A nanobody against OsmC, mutation by mutation

The target is the osmotically inducible protein OsmC from an unclassified Chloroflexota bacterium, possibly just one domain of it. The site is a face of beta strands with a helix alongside.

Target sequence: MGPVTVRWVEGTMQLASDSNGTSIVIGWSPDPEHRWAGVKASDLLLISAAACAAHDVIEILRKKREPLIKLKVICSGEQQPDPPYTFTHIHLHYMAKGAVKPRSLERAIDLSENNYCSVISTLRPGVPITSDYEIVE

Starting nanobody: QVQLQESGGGLVQPGGSLRLSCAASGFTFSDYGMRWYRQAPGEEREFVAFISSSGSDTNYADSVKGRFTISRDNGKNTLYLQMNSLKPEDTAVYFCVALSEREGFSWGQGTQVTVSS

Predicted structure:
């Protein structure tokens, strides 16, 4: 997949483009008068894991004909306190809305995290990854 | 700011029981699932139990299933862990844990549980 590009613009600002040419801003403005915020680079790792896992869960539940209305994934990482601030744990919490059977959601998560999600499977050898879920009304 | 304060730890004999409490503040407690973790000396933190925001769903580590019960009182912003049939291997510091969109994982200071004769 890729290529992707990252171009330094100025200061802490970078412009990243994916393989389709879609761009995002990375970085942080230190100027309180011109407050802009890009995406934190380390958050992109968490976003990629969460988005990859969410895609799989949505597709698996759709194939099982489960009536999923909404899905939110909260992905959080614990890091070493000193440089290089390595991720020591990543956790995904899935919040599903709909009359989804708990066992179907559990199986979808297991299949995604153990079989289909390229991001999680790539990360897992180097960082412990855990997950849980709830079905919300 | 999320604040979590555990209490109820102590020394108990094998086969005994303890009830841990966690007072939560600084966030809308009823919007979030809550967790207990524990850490024995020289070991990594270990998941113990999860309870959903409404209290309708729970999940437990295999090592504590059937012995521990997680519960919550959303009217009192309090999380509980009822620990029955305690064993020496349950000796650890127990942490109340919240996961929120804004702050990620937030940990209490922990309460010591010691199971020994």

Numbering is sequential along each chain, not by an antibody scheme. All structures and binding changes here are computed, not measured. Each variant is built from and compared with the baseline, the best design so far. Mutations are always in the binder.

Q: Binder R102 has no steady target contact, while F105, also in CDR3, rests on target S76 and H91. What is the verdict on R102K+F105Y?

A: Strongly detrimental, by prediction, with no reliable placement on the target. Tyrosine's added hydroxyl may fit poorly here, but the mutations are not tested apart.

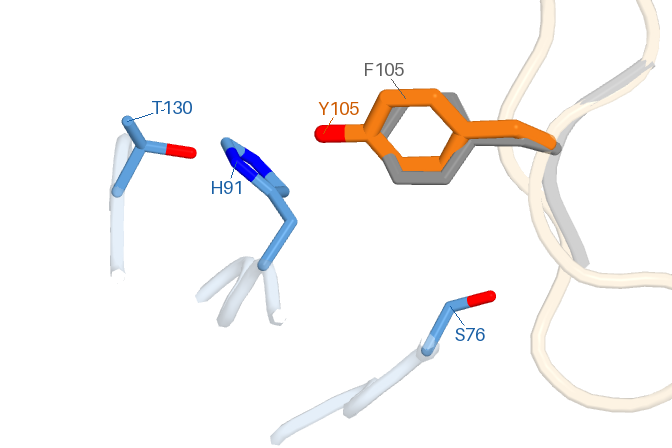
F105Y on the earlier design's pose near target S76, H91 and T130, with the old side chain gray, the new one orange and target residues blue. The close-ups each come from a single predicted structure, whose polar contacts are dashed; some don't hold up in repeat predictions, and the text doesn't count them.

Q: Binder L99, in CDR3, lies against target I74 and H93. Would L99A strengthen the grip?

A: No, the predicted grip is far weaker and the binding position uncertain. Alanine is probably too short to cover this patch as leucine does.

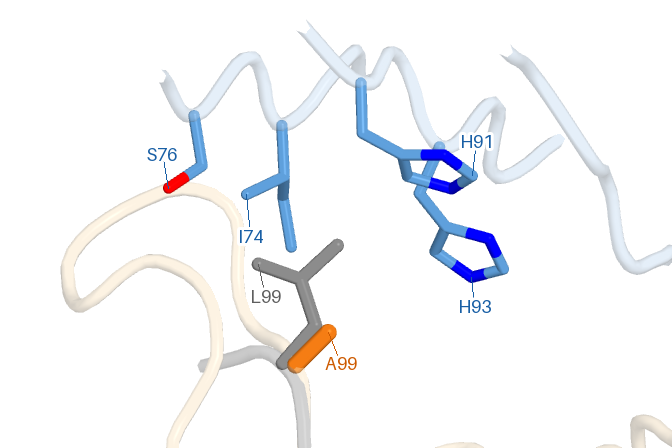
L99A on the earlier design's pose, near target I74 and H93.

Q: Binder F50, in CDR2, leans on target H93, and F105 on target S76 and H91. Does F50Y+F105M retain less affinity than the baseline?

A: Yes, far less is predicted, and no dependable complex emerges. A hydroxyl at 50 or a flexible chain at 105 could each spoil the fit against a histidine.

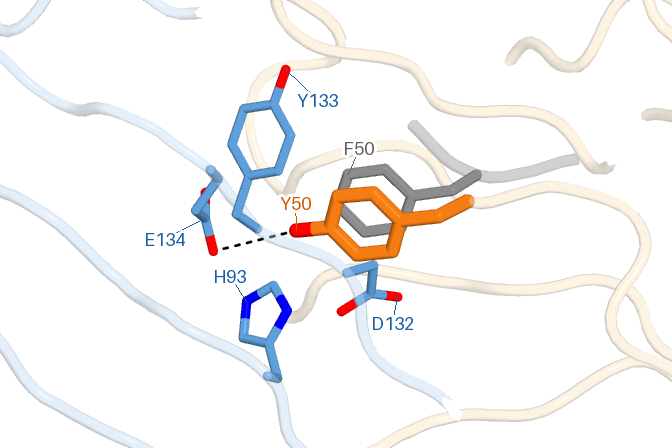
F50Y beside target H93, D132 and E134.

Q: Binder F29, in CDR1, has no stable target contact, and D57, in CDR2, only grazes target I135. How does F29S+D57F bind compared with the baseline?

A: More tightly, in the model, and it becomes the baseline. F57 lies across target Y133, E134 and I135, while S29 makes no steady contact. Binder Y37 now touches target T130 and hydrogen-bonds to D132 and the S131 backbone. Binder R45 loses its salt bridge to target E78, S52 its packing against E134, and S53 its backbone hydrogen bond there. Replacing a negative charge near E134 with a broad nonpolar ring plausibly helps, though F29S may contribute.

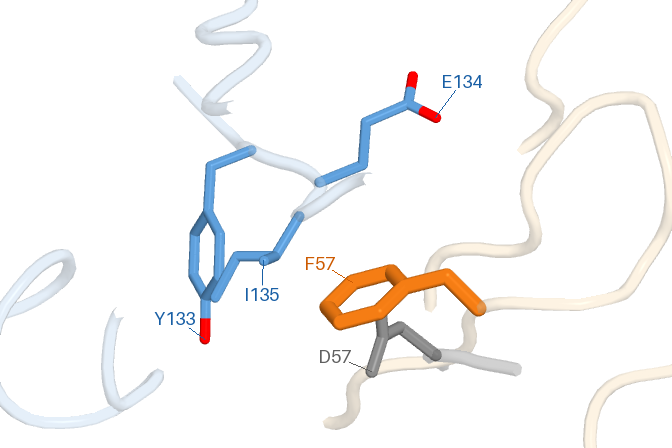
D57F beside target Y133, E134 and I135.

Q: Binder T28, in CDR1, and S100 and R102, in CDR3, all lack steady target contacts. Is binding diminished in T28I+S100D+R102K?

A: No, predicted binding is enhanced, and all three mutations carry forward. None of the new residues engages the target steadily. Instead, binder Y32 gains a hydrogen bond to target K72 and settles against I74 and M95, while binder E101 gives up its K72 salt bridge and I74 contact. The effect seems indirect, perhaps through loop shape. Since R102K is tolerated here, F105Y looks the likelier problem in the first variant.

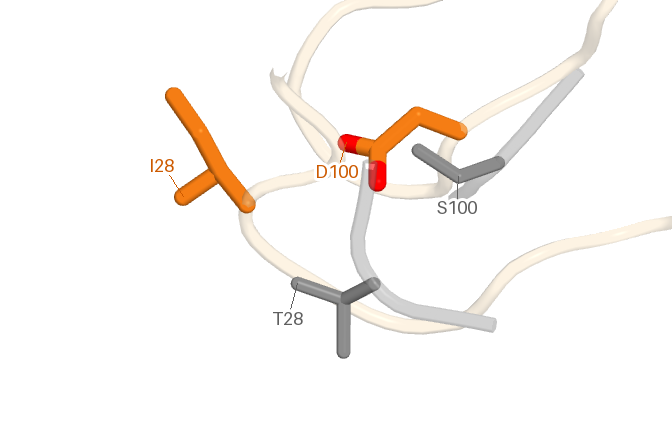
S100D and T28I, with no target residue close enough to draw.

Q: Binder F57 covers target Y133, E134 and I135. F105 now touches target H89 and H91, with a backbone hydrogen bond to S76. What is the verdict on F57L+F105N?

A: Very detrimental in the prediction, which finds no convincing arrangement. Both positions lose a ring, and the reduced nonpolar surface at either could be responsible.

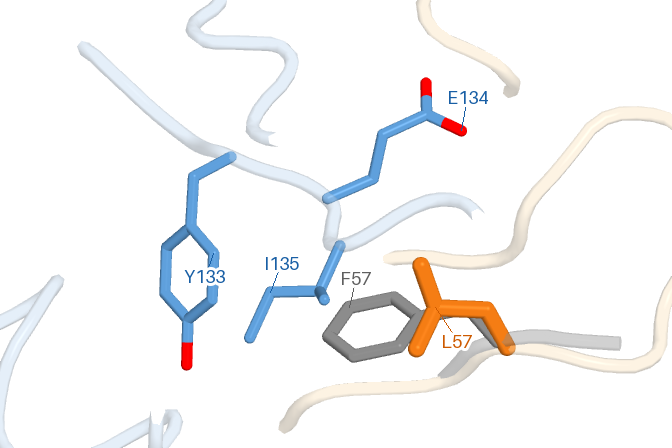
F57L on the earlier design's pose, near target Y133, E134 and I135.

Q: Binder Y32 hydrogen-bonds to target K72 and touches I74 and M95, while F57 and F105 sit as just described. Would Y32F+F57W+F105T strengthen the grip?

A: No, computed binding stays roughly where it was, and the baseline stands. F32 has no steady contact, but binder E101 returns to target K72 and I74, restoring its salt bridge. W57 covers the same residues as F57, and T105 hydrogen-bonds to target S76 without packing against the histidines. Gains and losses may cancel.

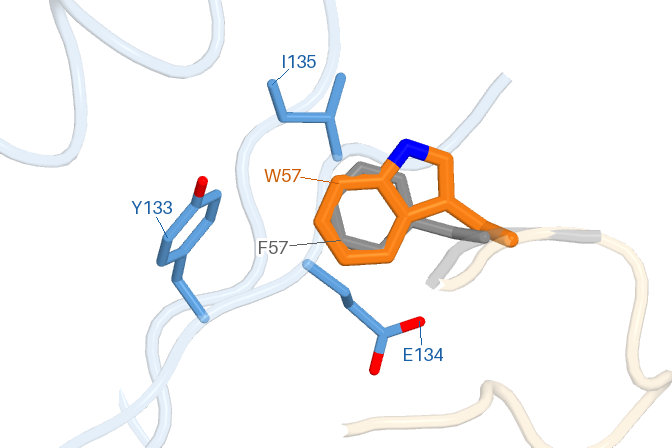
F57W beside target Y133, E134 and I135.

Q: Binder F105 still meets target S76, H89 and H91. Does F105L retain less affinity than the baseline?

A: No, it is predicted to hold more, and it becomes the baseline. L105 keeps the backbone hydrogen bond to target S76 and the contact with H91, but leaves H89. A ring is evidently unnecessary, and a compact, branched side chain may fit better.

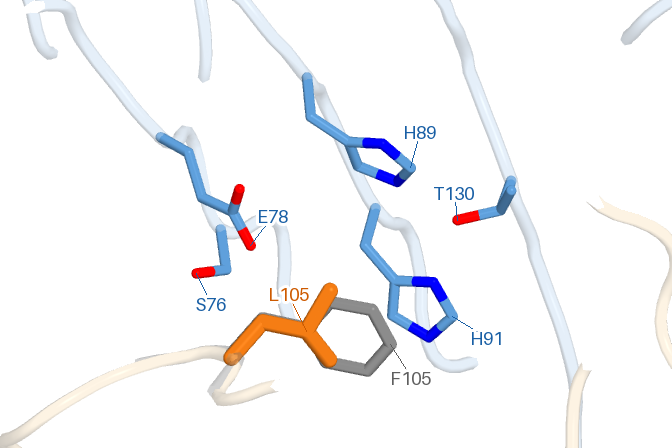
F105L among target S76, H89 and H91.

Q: Binder R35, in CDR1, hydrogen-bonds to target H93 and forms a salt bridge with D132. F50 touches target H93 and E134, and F57 spans Y133 to I135. How does R35H+F50I+F57Y bind compared with the baseline?

A: Far more weakly, by prediction, with no trustworthy pose. Histidine is shorter than arginine and mostly uncharged, so it probably cannot keep the salt bridge. Losing the ring at 50 or adding a hydroxyl at 57 may also matter.

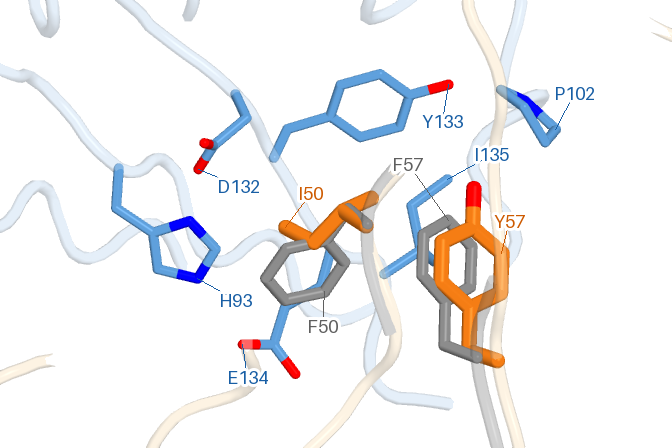
F50I and F57Y on the earlier design's pose, near target H93 and D132 to I135.

Q: Binder L99 sits against target I74 and H93, and L105 against H91, with its backbone bonded to S76. Is binding diminished in L99N+L105F?

A: Yes, predicted binding falls sharply and the pose is unresolved. L105F merely restores the previous baseline's residue, which points to L99N. A polar amide probably makes a poor partner for target I74.

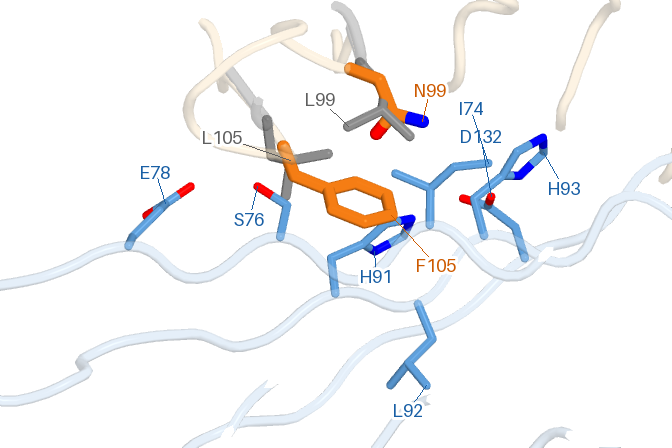
L105F and L99N on the earlier design's pose, near target I74, S76, H91 and H93.

Q: Binder L105 contacts target H91 and, through its backbone, S76. What is the verdict on L105N?

A: Strongly detrimental, as modelled, leaving no credible placement. Asparagine resembles leucine in size, but its amide may lack partners beside H91. Polarity is probably not the whole explanation, since branched threonine is tolerated here alongside other mutations.

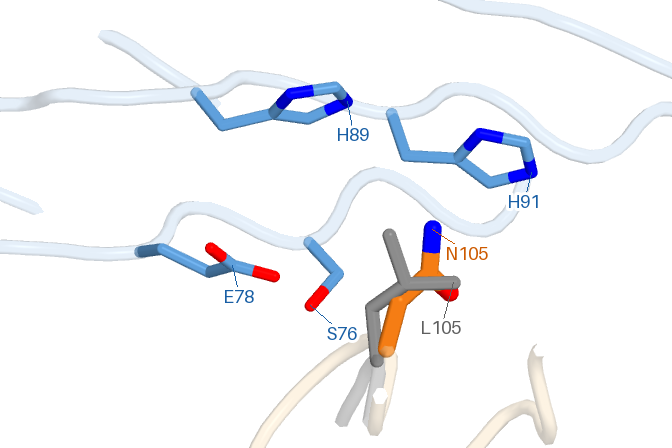
L105N on the earlier design's pose, near target S76, H89 and H91.

Q: Binder S52, in CDR2, just brushes target E134, and G104, in CDR3, brushes target S76. Would S52Y+G104A strengthen the grip?

A: No, the expected grip is much weaker, and the model cannot seat the binder with confidence. Both mutations add bulk, so crowding or a changed loop shape is possible.

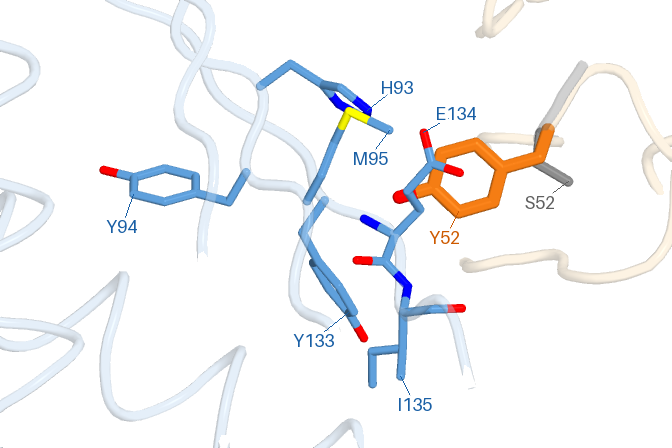
S52Y on the earlier design's pose, near target H93, M95 and E134.

Q: Binder G104 makes only that glancing contact with target S76. Does G104W retain less affinity than the baseline?

A: Yes, less is predicted, though a complex still forms. W104 finds no steady contact. Binder L105 rests against target S76 but loses its backbone hydrogen bond, while binder E103 gains a salt bridge to target K72 and contact with I74. The loop seems to rearrange, at a net cost, when it loses its flexible glycine.

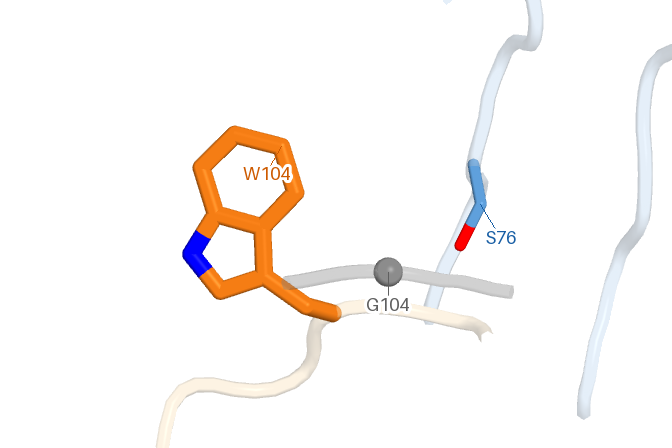
G104W near target S76.

Q: Binder F50 lies against target H93 and E134. How does F50T bind compared with the baseline?

A: Much more weakly in the computation, with no settled position. Threonine is probably too small to replace the ring's flat contact with H93.

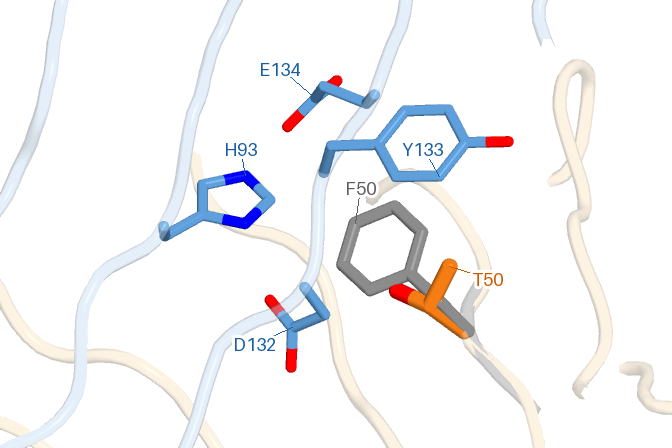
F50T on the earlier design's pose, near target H93 and E134.

Q: Binder L99 covers target I74 and H93. Is binding diminished in L99G?

A: Yes, greatly, according to the prediction, and no clear pose remains. Glycine removes the side chain altogether. Together with the alanine and asparagine results, this suggests the patch needs both bulk and nonpolar character.

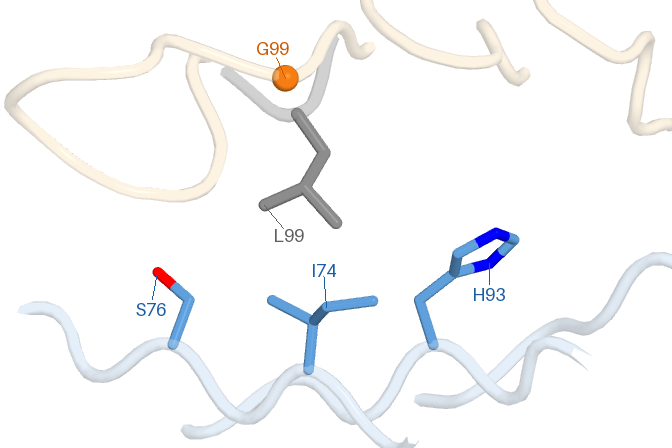
L99G on the earlier design's pose, near target I74 and H93.

The best design overall is T28I+F29S+D57F+S100D+R102K+F105L. It is predicted to bind far better than the start, with a confidently modelled interface.

Final sequence: QVQLQESGGGLVQPGGSLRLSCAASGFISSDYGMRWYRQAPGEEREFVAFISSSGSFTNYADSVKGRFTISRDNGKNTLYLQMNSLKPEDTAVYFCVALDEKEGLSWGQGTQVTVSS

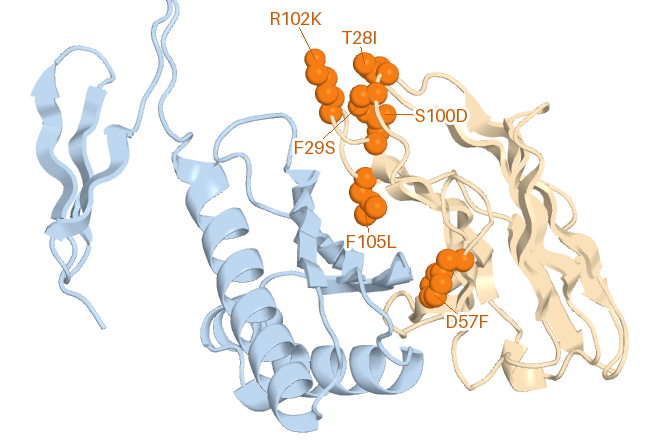
The final complex, with the target pale blue, the binder pale orange and side chains that differ from the start as orange spheres.

The predictions favor nonpolar side chains laid across this target's strands. The clearest cases are binder L99 over target I74 and H93, F50 against H93 and E134, and L105 on H91. They also favor a large ring at binder 57 over target Y133 to I135, phenylalanine or possibly tryptophan, though that position is never changed alone.

Polar contacts surround this core. Binder R35 and Y37 engage target D132, Y32 bonds to K72, and the L105 backbone to S76. Untested contacts include binder F47 with target D132, N59 with E106 and Y133, W107 with E78 and H89, and the D62 salt bridge to R103. Binder D62 near target E106 and binder K65 near target R103 leave like charges close together.

The predictions argue against shrinking binder 50 or 99, placing asparagine at 99 or 105, and adding a bulky residue at 104. Tyrosine at 50, 52 or 105 and histidine at 35 are also suspect, though each appears only in combination.